# Side-chain swaps in a nanobody designed against a resolvase N-terminal domain protein

The target is a resolvase N-terminal domain protein from Bacillota.

Target sequence: MPRRFQPIEQRAECHKRSVRKEWIEDLVVGETMKMVMDGKAIEAIVSMLMDLQDRDNVNVPLYEQQLREADTAISNLLNAIQQGILTRSTKERLEELEKRRDELENRLACEKLAKPKVSAEFMTFWLHRFRKLDVRQKSHRKMLIDTFINAIFLYDDKMVITFNYKEGTKTITFAELQEAISNKNGSDLDCLAAPS

Starting nanobody, numbered sequentially along the chain: QVQLQESGGGLVQAGGSLRLSCAASGTTVSTNAMGWYRQAPGKEREFVATIFDDGDTVYADSVKGRFTISRDNAKNTVYLQMNSLKPEDTAVYYCAVIRNIPGSILGFRYYWGQGTQVTVSS

Modelled complex:
């Protein structure tokens, strides 16, 4: 059963989980920047956004979809708990998902106000502005993730990324992750996070 | 409170020019995306032009080459220079502050001015 991962600024523990979190965020941010730099990907996103906008209240269907996905993830986690898989990580993950659900409900309430349509030209220029972000800055990384990433699912041997406004997924295998770790200095990758 | 006050509208003959002004308070024009929109009677409000915080500009196809958006940061004011005006440009013109809602590409919050009437006679 996959675990849903959210990039978090919580205190890190000295575990492989802490190391995986940092590397996962780097990979996710990198894949997001690749998408933003890809002109064909941007054209596809703009086309989808224009189609969504032609329906009344263009963000409502998107947030409703994201809300359904959060509810499904909560249900899957609750089912695992009923089967006896109850840990501190399970409780923390449930709280994160419930917080995300609450955020989506707030965004839905805000979107029901009337708004003017945006043009394809405006949207294209807006998306191109993400190319200027500096991924070394924490706030810029958060902006990329908050804007483009729907969910991250962790499996034993791979990670699957789902995106807002784009069909399909991105899969990164554990072998590819290990290769990225080994290409760095490599010497302390089993436990890198310290309480700061 | 964000407050926007448009001025500079009026009656002009086709081929003429007008300059619209939007004085802002409660926000800084240089740190926001600022835009002009227009609404003709019986039509939806439509995009005209935007100036982004870094100075990049974008225009609707119908006004490219005729209209220029600009700003004066010292006066906290945004302008729309409208040249070669056509009767089809007749509308109420609205200034806006445009803010993206974090986590949504299409989630924009708009803060509107009261609008200024532009009438282009043939």
């Amino acid at each position: 059963m996959p675990r849903r991962f959210q990039p978090i600024e919580q205190r890190a523990e000295c575990h492989k989980r802490s190391v995986r979190k940092e590397w996962i965020e780097d990979l996710v941010v990198g894949e997001t920047m690749k998408m933003v730099m890809d002109g064909k990907a941007i054209e596809a996103i703009v086309s989808m956004l224009m189609d969504l906008q032609d329906r009344d209240n263009v963000n409502v269907p998107l947030y409703e979809q994201q809300l359904r996905e959060a509810d499904t993830a909560i249900s899957n986690l609750l089912n695992a708990i009923q089967q006896g898989i109850l840990t501190r990580s399970t409780k923390e993950r449930l709280e994160e998902l419930e917080k995300r659900r609450d955020e989506l409900e707030n965004r839905l309430a805000c979107e029901k106000l009337a708004k003017p349509k945006v043009s394809a030209e405006f949207m294209t220029f807006w998306l191109h502005r993400f190319r200027k972000l500096d991924v070394r800055q924490k706030s810029h990384r958060k902006m990329l993730i908050d804007t483009f990433i729907n969910a991250i699912f962790l499996y034993d041997d791979k990670m699957v990324i789902t995106f807002n406004y784009k069909e399909g997924t991105k899969t990164i295998t554990f072998a590819e992750l290990q290769e990225a770790i080994s290409n760095k200095n490599g010497s302390d990758l089993d436990c890198l996070a310290a309480p700061s | 409170q964000v407050q926007l006050q448009e001025s500079g509208g009026g009656l002009v003959q086709a081929g003429g020019s007008l300059r619209l002004s939007c004085a802002a308070s409660g926000t800084t024009v240089s740190t926001n995306a600022m835009g002009w929109y227009r609404q003709a009677p019986g039509k939806e409000r439509e995009f005209v032009a935007t100036i982004f915080d870094d100075g990049d500009t974008v225009y609707a196809d119908s006004v490219k080459g005729r209209f220029t958006i600009s700003r004066d940061n010292a006066k906290n004011t945004v302008y729309l220079q409208m040249n070669s005006l056509k009767p089809e440009d007749t509308a109420v013109y609205y200034c806006a502050v445009i803010r993206n809602i974090p986590g949504s590409i299409l989630g924009f919050r708009y803060y509107w001015g009261q609008g200024t009437q532009v009438t282009v006679s043939s």

All structures and binding effects described here are computational predictions, and none comes from an experiment.

## T57->Y

The swap T57->Y in the binder's CDR2 is predicted to improve binding. The starting design cannot be placed reliably on the target, whereas this variant can. Y57 only grazes target F125, so its contacts do little to explain the gain. The variant becomes the working design.

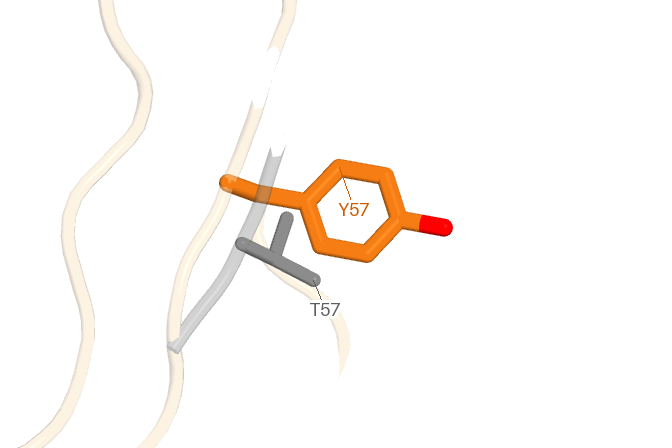
T57->Y, with no target residue near enough to draw, in the colours used for all close-ups: old side chain gray, new one orange, target residues blue. In every panel, a dashed line is a polar contact in that particular model; the text counts only contacts that most of the models share.

## V58->K

With V58->K in CDR2, the variant ranks lower than the working design. Binder V58 rests against target E121 and F125, but with lysine the placement becomes uncertain. Although lysine could in principle pair with E121, the site appears to prefer a nonpolar side chain.

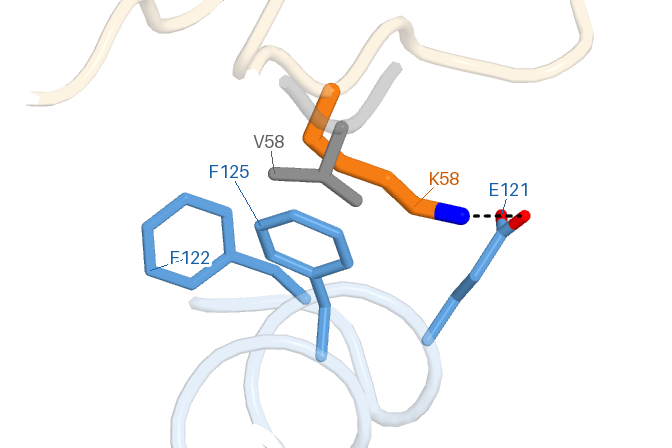
V58->K beside target E121, F122 and F125.

## F108->V

Computed binding goes down with F108->V in CDR3. The phenylalanine contacts target V118, F122, M123 and W126, while valine reaches only W126 and is probably too short for this hydrophobic patch. Elsewhere, binder A33 and I98 gain contact with W126, but binder D54 loses its salt bridge to target K132.

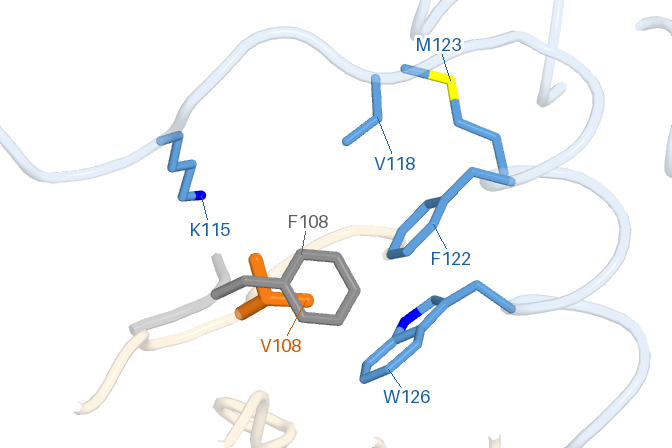
F108->V with target K115, V118, F122, M123 and W126.

## T50->Y

Predicted affinity is far lower after T50->Y in CDR2. The threonine sits against target F122, and the variant has no dependable binding geometry. The likely reason is too little room for a large ring.

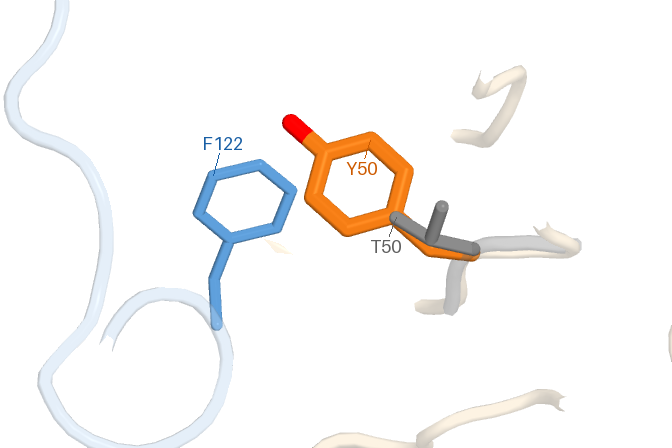
T50->Y next to target F122.

## Y57->E

The CDR2 swap Y57->E is predicted to impair binding. The light touch on target F125 gives way to an uncertain placement, as seen with the original threonine. Tyrosine may help shape the loop, but the contacts do not establish this, and Y57 stays.

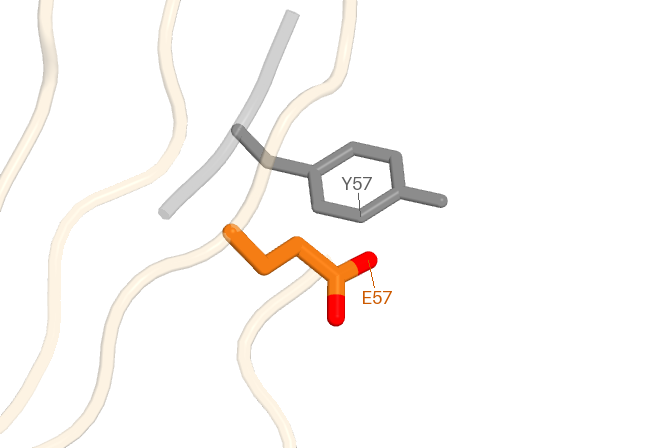
Y57->E, with no target residue close enough to be drawn.

## F52->P

Placing F52->P in CDR2 makes the nanobody far less likely to bind, by the model. F52 lies against target F122, F125 and R129, a setting well suited to an aromatic ring, and the proline variant has no reliable placement. Proline removes that ring and may also distort the backbone.

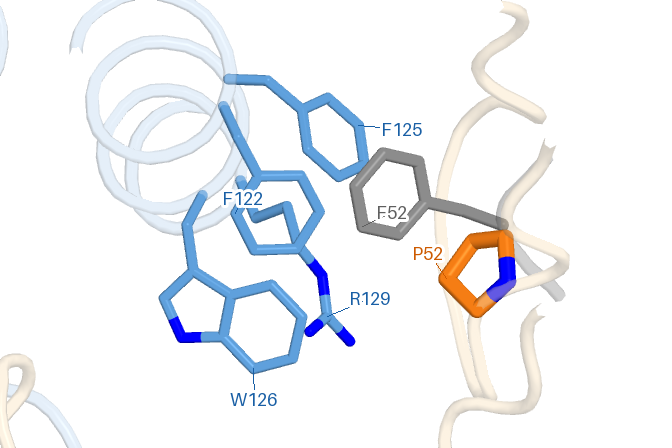
F52->P among target F122, F125, W126 and R129.

## I105->D

The variant with I105->D in CDR3 ranks far lower. The isoleucine nestles among target L49, L127, T147, F148 and Y165, whereas the aspartate variant cannot be positioned with confidence. Burying a carboxylate among these mostly nonpolar residues is probably costly.

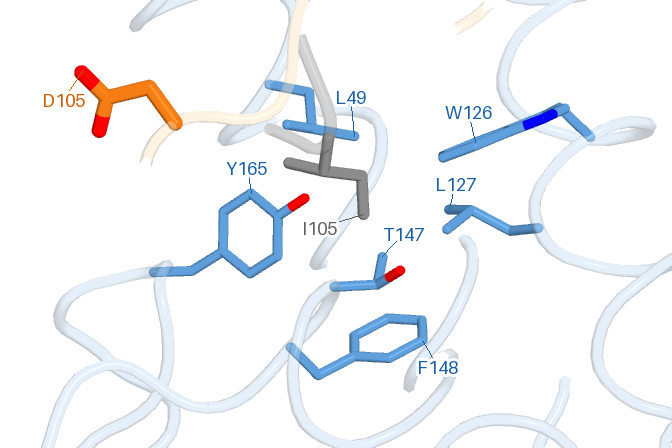
I105->D laid onto the earlier design's pose, with target L49, W126, L127, T147, F148 and Y165.

## T50->E

Computed binding drops sharply with T50->E in CDR2. The threonine's contact with target F122 again gives way to an unresolved placement. Glutamate and tyrosine differ in charge but are both larger than threonine, which suggests that this position needs a compact side chain.

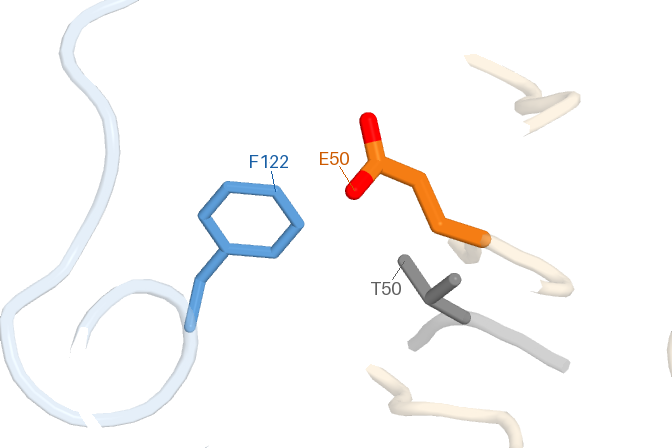
T50->E next to target F122.

## G103->D

For G103->D in CDR3, predicted affinity is lower. The glycine just brushes target D146, and with aspartate the model finds no convincing arrangement. Repulsion between the two carboxylates is a plausible cause.

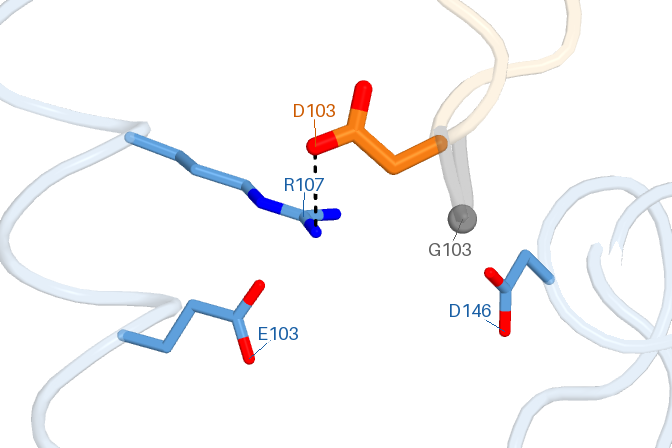
G103->D near target E103, R107 and D146.

## V58->F

The CDR2 swap V58->F ranks higher than the working design. Phenylalanine keeps the valine's contacts with target E121 and F125 and adds F122, probably covering this aromatic surface more fully. Binder A33 and L106 also gain contact with target W126, and binder D61 no longer sits near the like-charged target E121, although a few other contacts are lost. F58 joins Y57 in the working design.

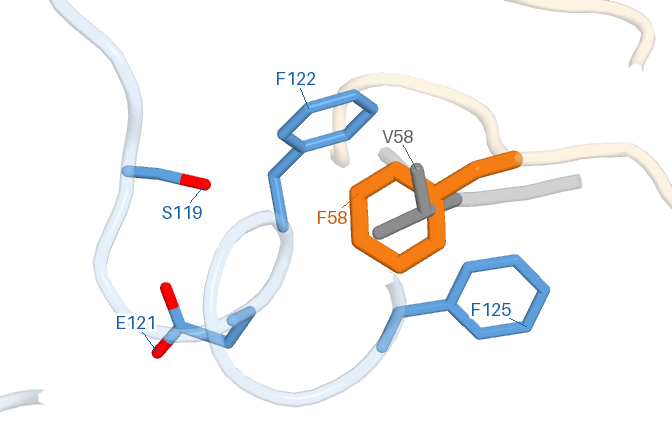
V58->F with target S119, E121, F122 and F125.

## N100->L

Computed binding is essentially unchanged by N100->L in CDR3. Leucine makes firm contact with target W126, which asparagine only skims. However, binder L106 loses W126 as the loop's other contacts rearrange, which may offset the gain. The swap is not adopted here.

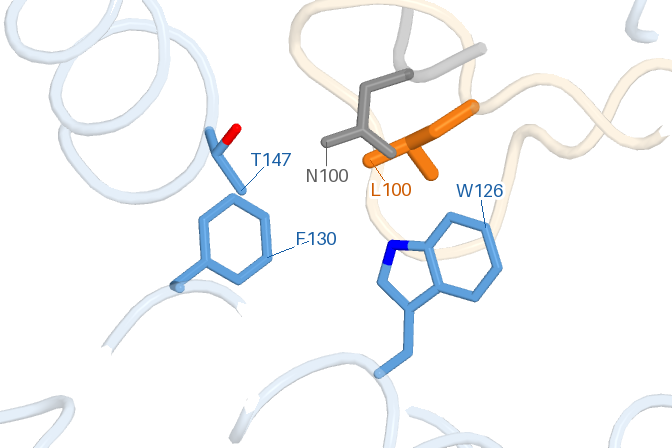
N100->L with target W126, F130 and T147.

## G103->L

With G103->L in CDR3, the variant ranks about level with the working design. Glycine lightly touches target D146 and N164, whereas leucine contacts I45, L49, W126, T147, F148 and N164, and its backbone hydrogen-bonds to that of T147. The binder also shifts, so that its A33 and F52 lose target W126 and its I105 loses F148. The new contacts seem to be traded for old ones, and G103 stays.

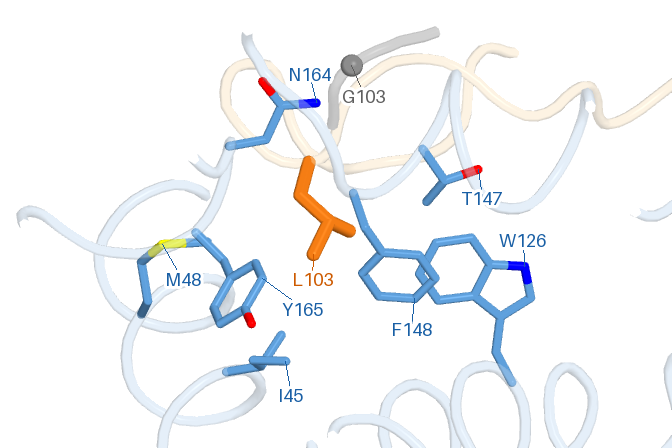
G103->L, with the old binder laid onto the new pose, among target I45, M48, W126, T147, F148, N164 and Y165.

## F52->K and F108->Y

Together, F52->K in CDR2 and F108->Y in CDR3 are predicted to impair binding severely. In the working design, F52 contacts target F122, F125, W126 and R129, and F108 contacts V118, F122 and W126; the variant has no trustworthy placement. Lysine would bring a positive charge near R129, and tyrosine a hydroxyl into a nonpolar patch, but this variant cannot separate their effects.

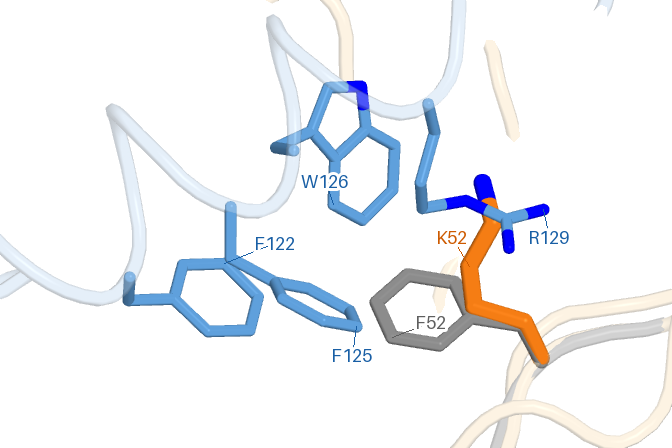
F52->K laid onto the earlier design's pose, with target F122, F125, W126 and R129.

## F108->L

Predicted affinity stays about the same with F108->L in CDR3. Leucine keeps target W126, gives up V118 and F122, and gains a backbone hydrogen bond to K115. That bond and a longer side chain may explain why leucine is tolerated where valine is not. The working design retains F108.

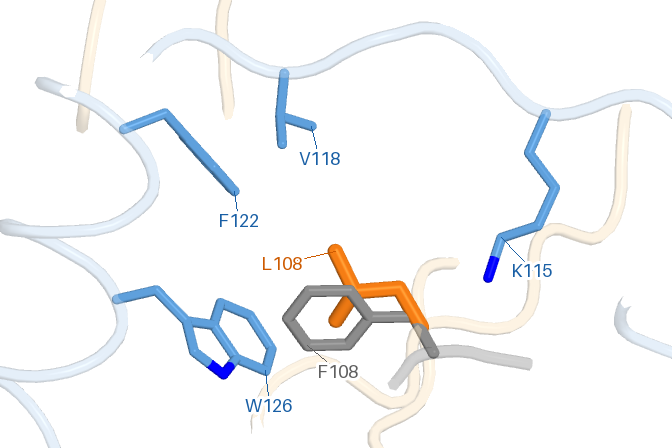
F108->L with target K115, V118, F122 and W126.

## N100->L and L106->P

Combining N100->L and L106->P in CDR3 makes the nanobody more likely to bind, by the model. L100 lies against target W126 and F130, where asparagine only grazes W126. P106 lightly touches target M48 and L49, replacing the leucine's fuller contacts with L49, M123 and W126, while binder F108 picks up M123.

Because N100->L alone is neutral, the gain appears to need the proline, either by itself or in partnership with L100. It may stiffen the loop and leave W126 to the new leucine. Both swaps enter the working design.

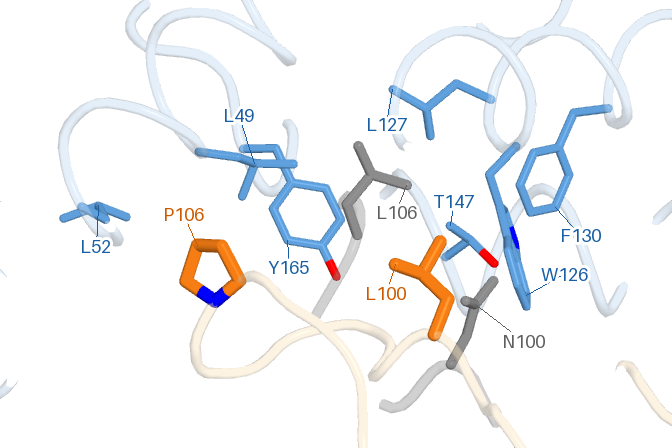
L106->P and N100->L, with the old binder laid onto the new pose, near target L49, L52, W126, L127, F130, T147 and Y165.

## D56->E

The CDR2 swap D56->E leaves computed binding much as it is. Glutamate keeps the salt bridge to target K132, adds one to R129 and contacts F125. Exposed salt bridges often contribute little, and a longer side chain has more freedom to lose, which may explain the lack of gain. D56 is kept.

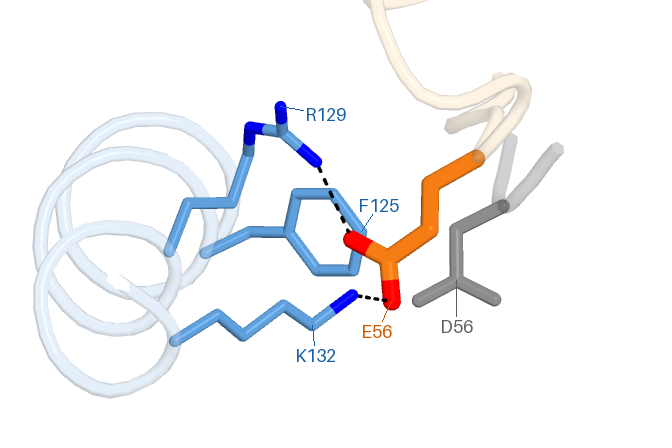
D56->E with target F125, R129 and K132.

## Y110->W

Computed binding goes up with Y110->W in CDR3. Tyrosine contacts target P116, whereas tryptophan spans K115, P116 and V118, so the broader ring probably covers this target loop better. Binder R45 also reaches P116, and binder L100 exchanges target F130 for L49 and Y165. W110 is carried into the working design.

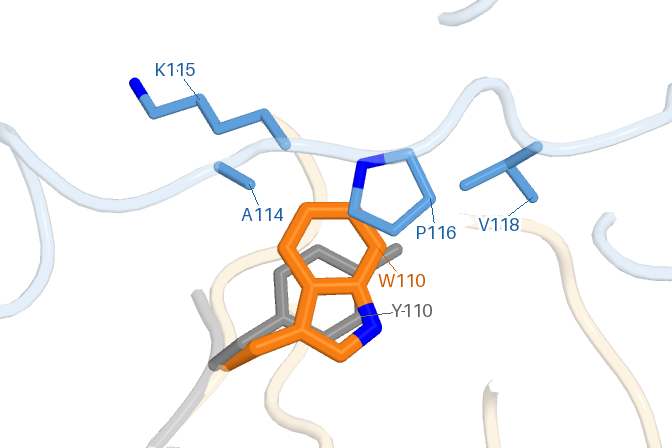
Y110->W, with the old binder laid onto the new pose, beside target A114, K115, P116 and V118.

## F108->Y

On its own, F108->Y in CDR3 ranks far lower than the working design. Both rings contact target V118, F122, M123 and W126, and the only loss is between binder R45 and target P116, so the contacts hardly account for the drop. Burying the hydroxyl may be costly. This swap could also have contributed to the earlier result with F52->K.

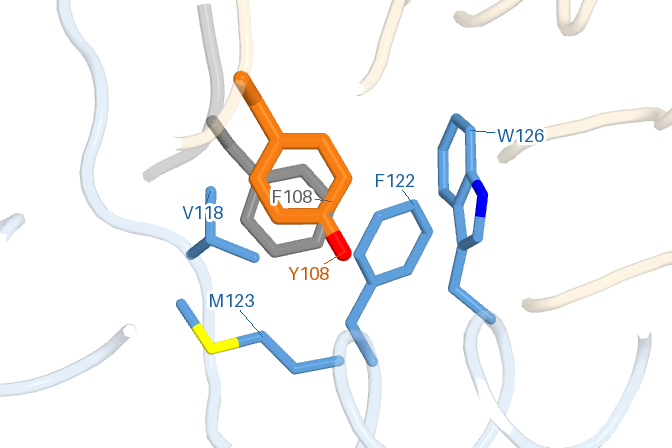
F108->Y with target V118, F122, M123 and W126.

## The final design

The best design carries T57->Y, V58->F, N100->L, L106->P and Y110->W. It ranks far higher than the starting nanobody, and its interface is predicted with confidence.

Final sequence: QVQLQESGGGLVQAGGSLRLSCAASGTTVSTNAMGWYRQAPGKEREFVATIFDDGDYFYADSVKGRFTISRDNAKNTVYLQMNSLKPEDTAVYYCAVIRLIPGSIPGFRWYWGQGTQVTVSS

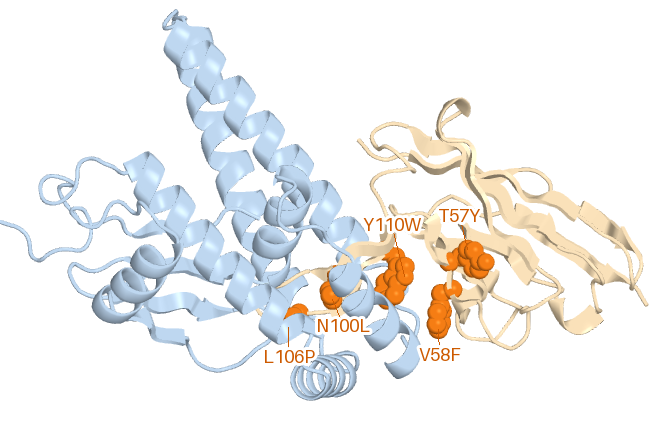
The final complex, with the target in pale blue, the binder in pale orange and the side chains that differ from the start as orange spheres.

## What the predictions favor against this target

The centre of the modelled interface is the helical face formed by target F122, F125 and W126. The predictions favor phenylalanine against it at binder positions 52, 58 and 108, with leucine tolerated at 108, and a compact threonine at 50. Binder A33, F47 and I98 complete this surface. Tyrosine is favored at 57, despite little direct contact.

On one flank, the target loop around K115, P116 and V118 suits a broad tryptophan at binder position 110, with framework Y37, R45 and W112 also meeting P116. On another, target L49, L52, V58 and Y165 receive the nonpolar CDR3 residues L100, P102, I105 and P106, of which L100 and P106 are favored as a pair.

Charges fit at the rim, where binder D53, D54 and D56 pair with target R129 or K132, and binder R109 pairs with target E111. The predictions disfavor glutamate at binder position 57, lysine at 58, aspartate at 103 or 105, larger residues at 50, proline at 52, and valine or tyrosine at 108. Extra contacts alone, as with G103->L and D56->E, do not ensure higher predicted affinity.